The target is a YciI family protein from Rhodococcus.

Target sequence: MPQYLVFYTHPDPHGWRTHLEPHLEWIAEHVESGTILASGPTTTHDENRTAALIISASDRRELDELIATDPFTRHGQVTDLTVIEWDPIFGILRDYSSTGGKDTRSVIVHALRETTI

Starting binder sequence: MSRREELEAALSAALEEFRRRVEGVDEPELYDLADAYRVRFGRAARALGDDPEDEELRKLRYAALREITEIAREESRRRREAS

Folding the sequences together gives this model.
């Protein structure tokens, strides 16, 4: 299943506060289902808050449909949306990668073999 | 009454209420109504001292959240088929 890095900005601190609680329940639902692998604020020096998520979806259309259900999206609290498909072949998310959780050393050996002439 | 039984009762009552109310709201309001009930579920769980290590309470809460989603989806589908 493809994984997506999702980044966005909250354009309005008041709107963020207003819609935060329903958004957190939306987060909780999709974290428990395993659809959202991670979610959290990102560090910025602006007054506007920013966020990052790691989301599992079969394709970009399914991802966009999910994001559209987010209370923040429905109420205009998402701007500067960036989506990057990503392959977490190393780390605690490796079960969600193209390797299907293959042992880290085996992945390293395979990657180094691919650099051979 | 155990914490599980208290949560089950609160969630079941709220789900029955939600099922009754979905017919009386338009499409944008349907999703906002669903969000309101999700918030209500989260607040009920926290008021009962939600224990993140209690797997059965966690499962109970998330089953209720999924049911809200299914009720809203079924109502939206029914409206499309009726028009």

Every structure and outcome here is a computed prediction, with nothing measured at the bench.

## Candidate 1: R43E

Binder Arg43, on helix 2, forms a salt bridge with target Glu21. The R43E mutant is expected to bind far less avidly than the starting design, which remains the incumbent. No reliable binding mode emerges, probably because the substitution turns an attraction into repulsion between carboxylates.

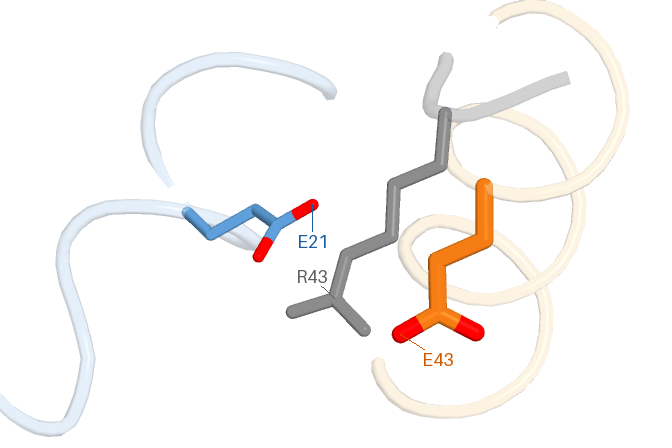
R43E beside target Glu21, with the old side chain in gray, the new one in orange and the target in blue. Here and below, any dashes link polar atoms that lie close in one sampled model; the text goes by what most predictions agree on, which may be fewer bonds.

## Candidate 2: V39A and L65M

Binder Val39 (helix 2) rests against target Glu21 and Pro22, and binder Leu65 (helix 3) against target Glu29. As modelled, this variant may well bind much less tightly than the incumbent and is dropped. Its placement is uncertain. Alanine could leave a packing gap, but methionine may also contribute.

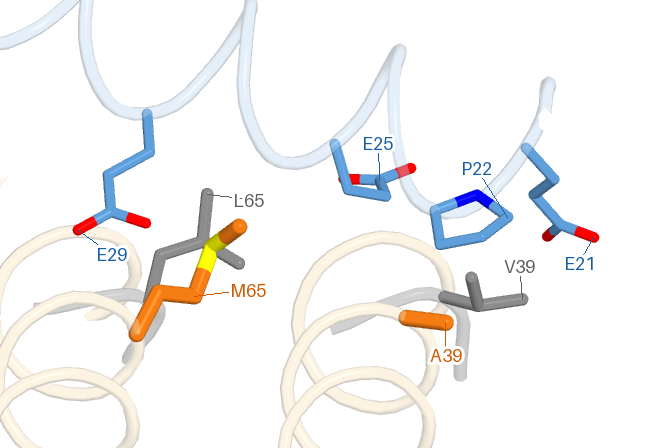
V39A and L65M with target Glu21, Pro22, Glu25 and Glu29.

## Candidate 3: R38Q and R58E

Binder Arg38 (helix 2) lies against target Glu25 and pairs with Glu29, while binder Arg58 (helix 3) pairs with target Glu32. The modelled interaction loses much of its strength against the incumbent, which stays. No convincing complex forms. Removing one positive charge and reversing another plausibly suits this acidic surface poorly.

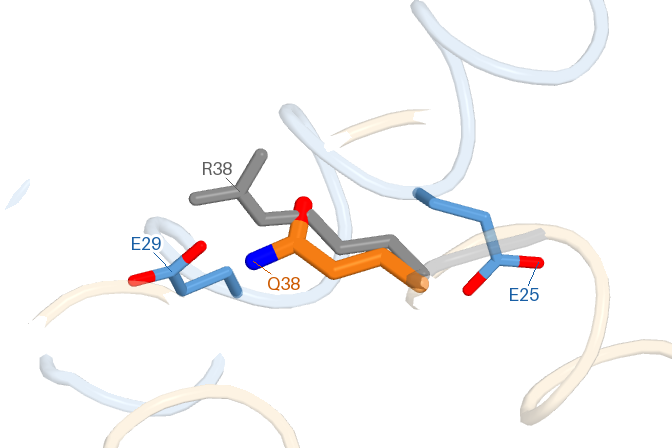
R38Q, overlaid on the earlier pose, with target Glu25 and Glu29.

## Candidate 4: F41I

Consider F41I, at a binder helix 2 position with no persistent target contact. Relative to the incumbent, predicted affinity is raised, and F41I is carried forward. Ile41 makes no lasting contact either, so contacts do not explain the gain; altered packing within the binder is one possibility.

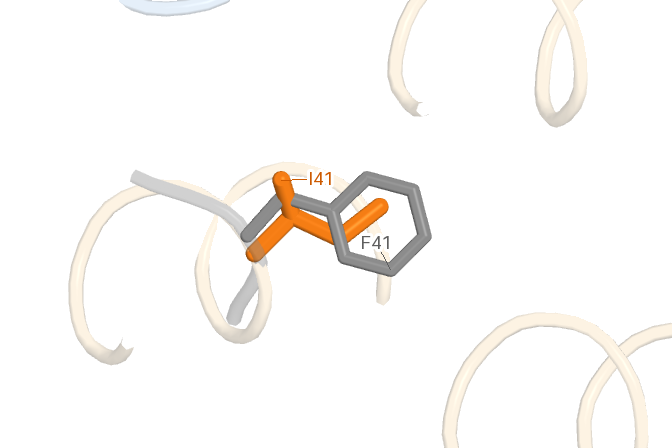
F41I, with no target residue near enough to draw.

## Candidate 5: V22L

Binder Val22, on helix 1, has no stable contact with the target. The V22L mutant is expected to bind about as avidly as the incumbent and is not kept. Leu22 also stays off the interface. Elsewhere, a salt bridge from binder Arg61 to target Glu25 disappears at no evident cost.

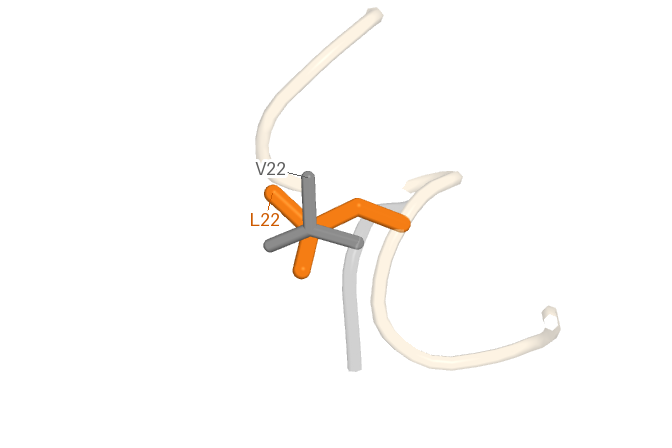
V22L, with no target residue in range.

## Candidate 6: R38K

Binder Arg38 touches target Glu25 and pairs with Glu29, but also sits near the positive charge of target Arg74. Taken alone, the R38K variant is predicted to bind more tightly than the incumbent, and the substitution is carried forward. Lys38 keeps both glutamate contacts without the close approach to Arg74, suggesting that its smaller charged group relieves repulsion.

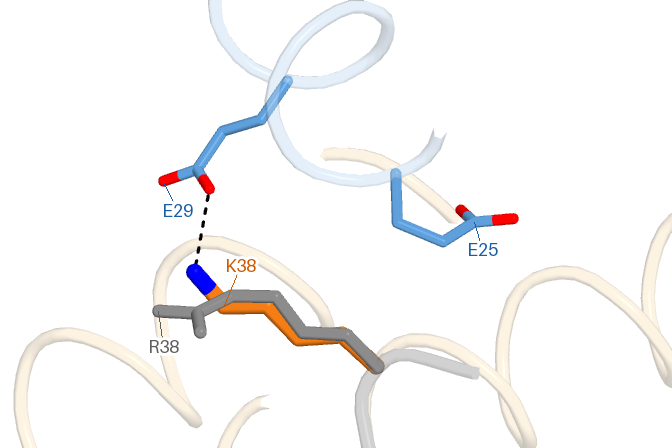
R38K with target Glu25 and Glu29.

## Candidate 7: P28E

Binder Pro28, on helix 2, does not consistently touch the target. The variant's computed interaction keeps roughly the strength of the incumbent, which stays. Glu28 finds no target partner either, which may be why the extra negative charge is tolerated.

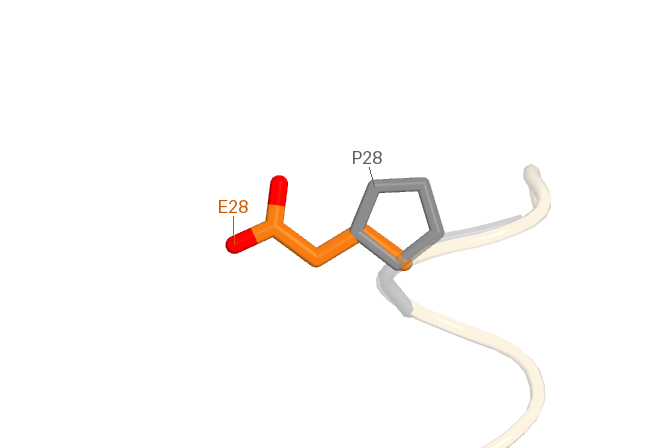
P28E, with no target residue close enough to show.

## Candidate 8: R61E and Y62K

On binder helix 3, Arg61 grazes target Ala28, and Tyr62 lies across target Glu29, Glu32 and Ser33. With both substitutions, predicted affinity falls far below the incumbent's, and neither is kept. The binder has no dependable placement. A new carboxylate near target glutamates and the loss of aromatic packing are both plausible causes.

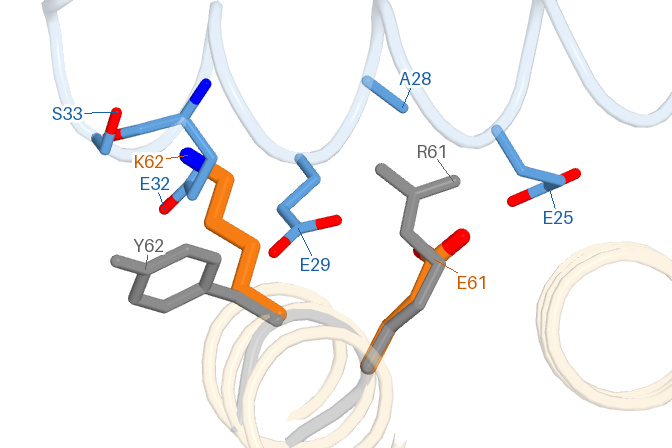
R61E and Y62K, overlaid on the earlier pose, with target Glu25, Ala28, Glu29, Glu32 and Ser33.

## Candidate 9: E23R

Binder Glu23, on helix 1, lacks a regular target partner. The E23R mutant is expected to bind much as the incumbent does and is set aside. Arg23 also goes unpartnered, so positive charge away from the interface seems to add little.

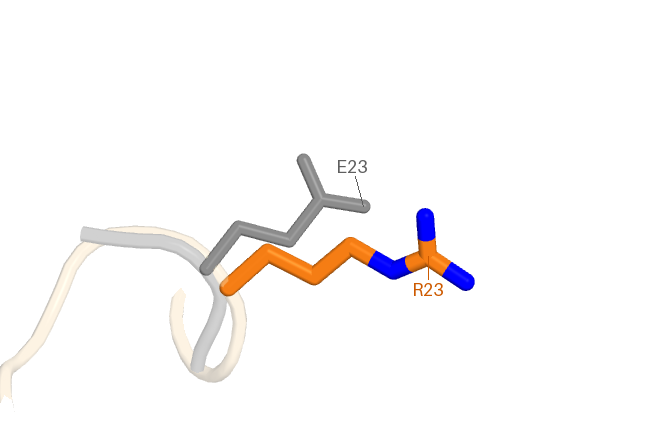
E23R, with no target residue in range.

## Candidate 10: R61Y

Binder Arg61 only brushes target Ala28 in the incumbent. On its own, R61Y is predicted to make binding far less tight, and it is dropped. No trustworthy bound arrangement emerges. So light a contact does not explain the loss, though the charge may matter or the ring may fit badly.

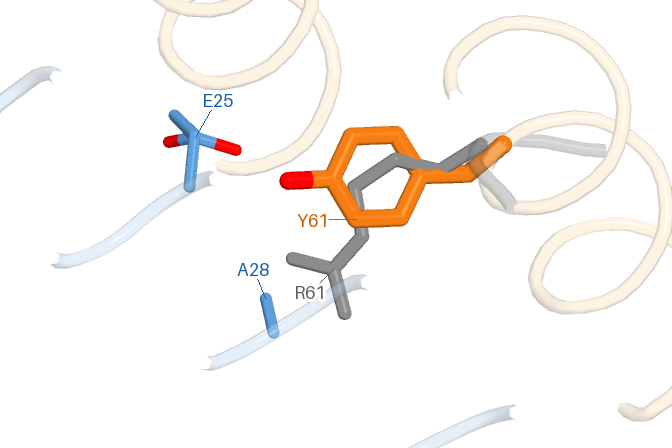
R61Y, overlaid on the earlier pose, with target Glu25 and Ala28.

## Candidate 11: D35N and K38M

Binder Asp35 (helix 2) sits against target Pro22 and Pro71 and forms a salt bridge with Arg74. Binder Lys38 touches target Glu25 and pairs with Glu29. The predicted interaction weakens greatly against the incumbent, which stays. The complex is poorly defined, probably because neutral side chains cannot supply either salt bridge, though the two effects are not separated.

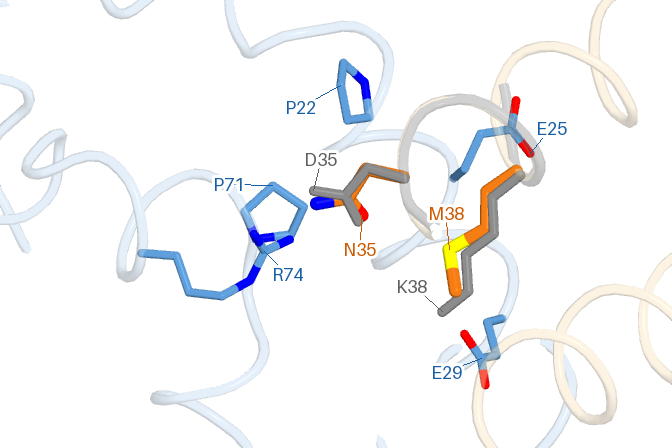
D35N and K38M, overlaid on the earlier pose, with target Pro22, Glu25, Glu29, Pro71 and Arg74.

## Candidate 12: A9R

Consider A9R on binder helix 1, where alanine makes no sustained target contact. Expected affinity is neither appreciably raised nor lowered, so the incumbent stands. Arg9 likewise engages nothing on the target, presumably lying too far from its glutamates.

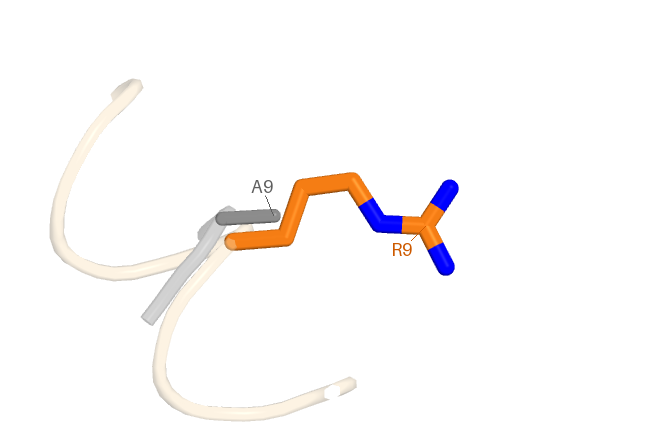
A9R, with no target residue near enough to draw.

## Candidate 13: R43N

Binder Arg43 pairs with target Glu21. The R43N mutant is expected to bind far less avidly than the incumbent and is discarded. Asn43 scarcely reaches Glu21, and binder Arg46 loses its own salt bridge to that residue. Alongside R43E, this suggests that avoiding repulsion is not enough: the position needs arginine's charge, reach or both.

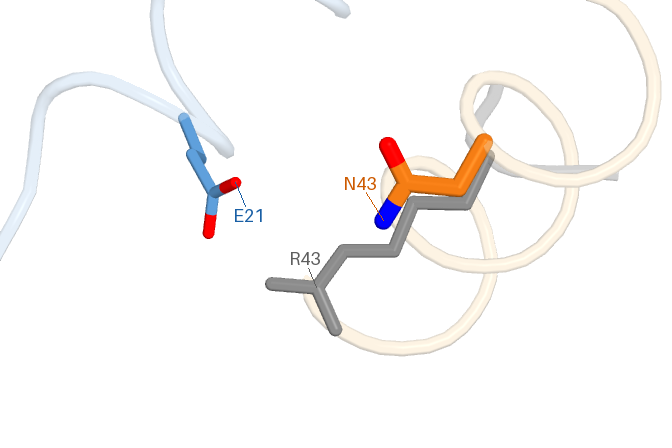
R43N with target Glu21.

## Candidate 14: R46H and T69E

Binder Arg46 (helix 2) forms salt bridges with target Glu21 and Glu25, and binder Thr69 (helix 3) hydrogen-bonds to target Glu29. As modelled, this variant may well bind much less tightly than the incumbent, which stays. His46 holds no lasting contact, and Glu69 only skims Glu29. Lost salt bridges and an acid replacing a hydrogen-bond donor could both contribute.

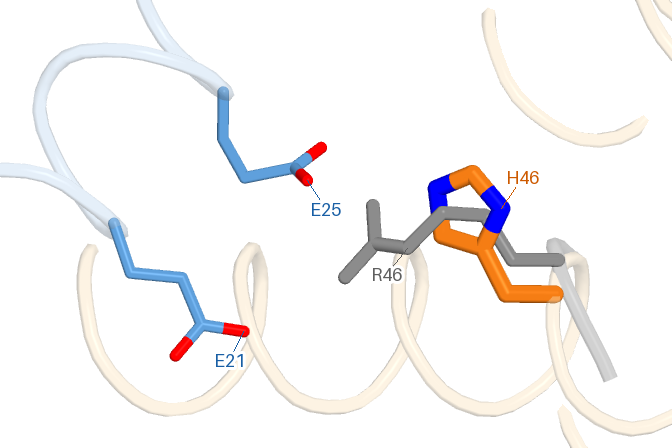
R46H with target Glu21 and Glu25.

## Candidate 15: D32M and V39D

Binder Asp32 (helix 2) pairs with target Arg74 and hydrogen-bonds to His75, while binder Val39 leans on target Glu21 and Pro22. The computed interaction loses considerable strength against the incumbent, and both substitutions are dropped. No clear binding mode remains. Methionine cannot reproduce those polar contacts, and Asp39 may repel Glu21; either could account for the loss.

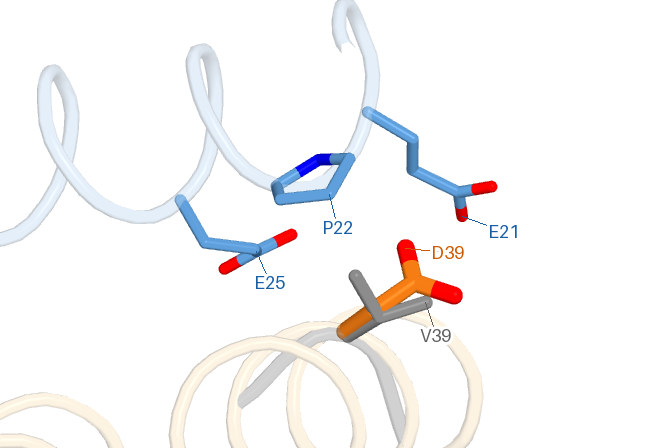
V39D, overlaid on the earlier pose, with target Glu21, Pro22 and Glu25.

## Candidate 16: Y62E

Consider Y62E, which replaces the binder ring covering target Glu29, Glu32 and Ser33. Predicted affinity is sharply lowered relative to the incumbent, which stays. The binder cannot be placed reliably, likely because a broad packing surface gives way to a negative charge among glutamates.

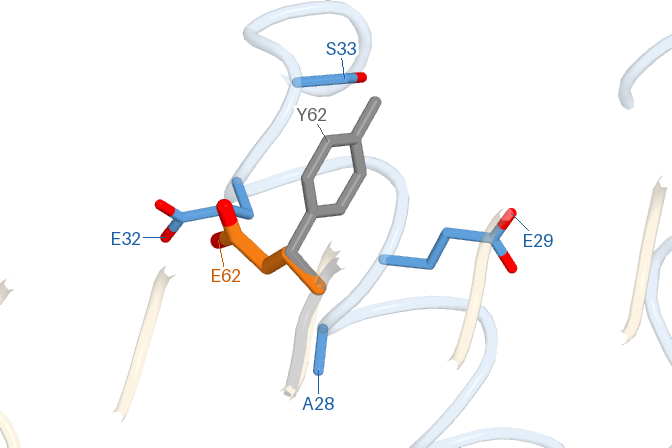
Y62E, overlaid on the earlier pose, with target Ala28, Glu29, Glu32 and Ser33.

## Candidate 17: V22L and D51G

Neither binder Val22 (helix 1) nor binder Asp51 (a loop) steadily touches the target. The double mutant is expected to bind more avidly than the incumbent, and both substitutions are carried forward. Neither new residue engages the target, so contacts leave the gain unexplained. V22L changes little by itself in candidate 5, which hints at a loop effect from glycine, but that background differs and D51G is not tested alone.

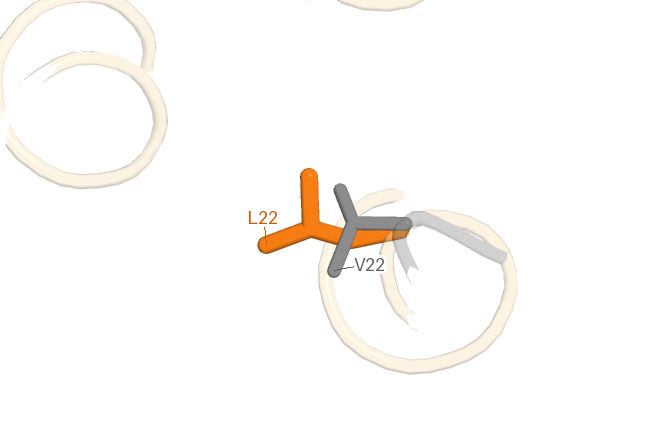
V22L, with no target residue close enough to show.

## Candidate 18: R61Y

In the present incumbent, binder Arg61 forms a salt bridge with target Glu25. Taken alone, R61Y is predicted to leave binding far weaker, and the incumbent stands. Again no credible complex emerges. Losing the ability to pair with Glu25 could explain both tyrosine results, although that bridge is not present in every design.

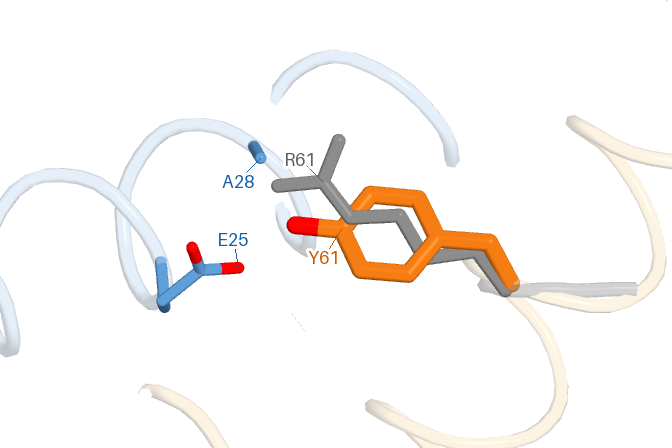
R61Y, overlaid on the earlier pose, with target Glu25 and Ala28.

## Candidate 19: D26P

Binder Asp26 occupies a loop without persistent target contact. The modelled interaction keeps about the strength of the incumbent, so D26P is not adopted. Pro26 also stays clear of the target, and the loop apparently tolerates its restricted backbone.

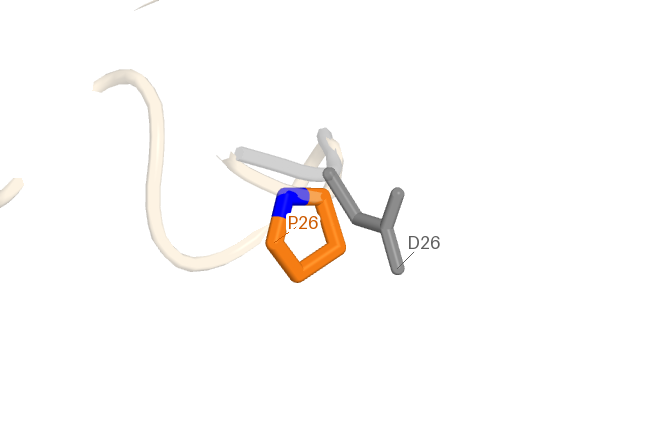
D26P, with no target residue in range.

## Final design

The best design is candidate 17, carrying V22L, R38K, F41I and D51G. It is predicted to bind far more strongly than the starting design, through a confidently modelled interface.

Final binder sequence: MSRREELEAALSAALEEFRRRLEGVDEPELYDLADAYKVRIGRAARALGDGPEDEELRKLRYAALREITEIAREESRRRREAS

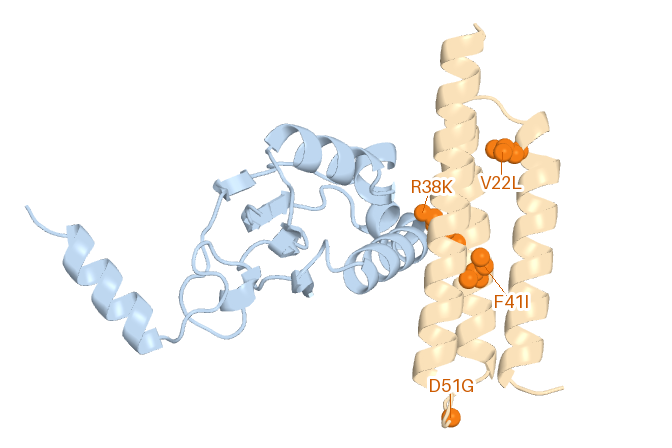
The final complex, with the target in pale blue, the binder in pale orange and side chains that differ from the start as orange spheres.

## What this target wants

The predictions favor long, positive side chains on binder helices 2 and 3, facing the target's helical run of glutamates. Binder Arg43 and Arg46 pair with target Glu21, Arg46 and Arg61 with target Glu25, Lys38 and Arg66 with target Glu29, and Arg58 with target Glu32. Single substitutions support arginine at 43 and 61, and lysine over arginine at 38, near target Arg74. That basic part of the target is met by acids: binder Asp32 and Asp35 pair with Arg74, and Asp32 also hydrogen-bonds to target His75.

Uncharged binder residues complete the favored surface. Tyr62 spreads over target Glu29, Glu32 and Ser33, Tyr31 lies against target Arg74, and Val39 meets target Glu21 and Pro22. At target Glu29, binder Leu65 supplies packing and Thr69 a hydrogen bond.

The predictions disfavor acids facing the glutamates, neutral replacements for salt-bridging residues and loss of the Tyr62 ring, though much of this evidence comes from paired substitutions. Adding arginine on helix 1 makes little difference, yet some changes outside the interface, namely F41I and the V22L and D51G pair, raise predicted affinity.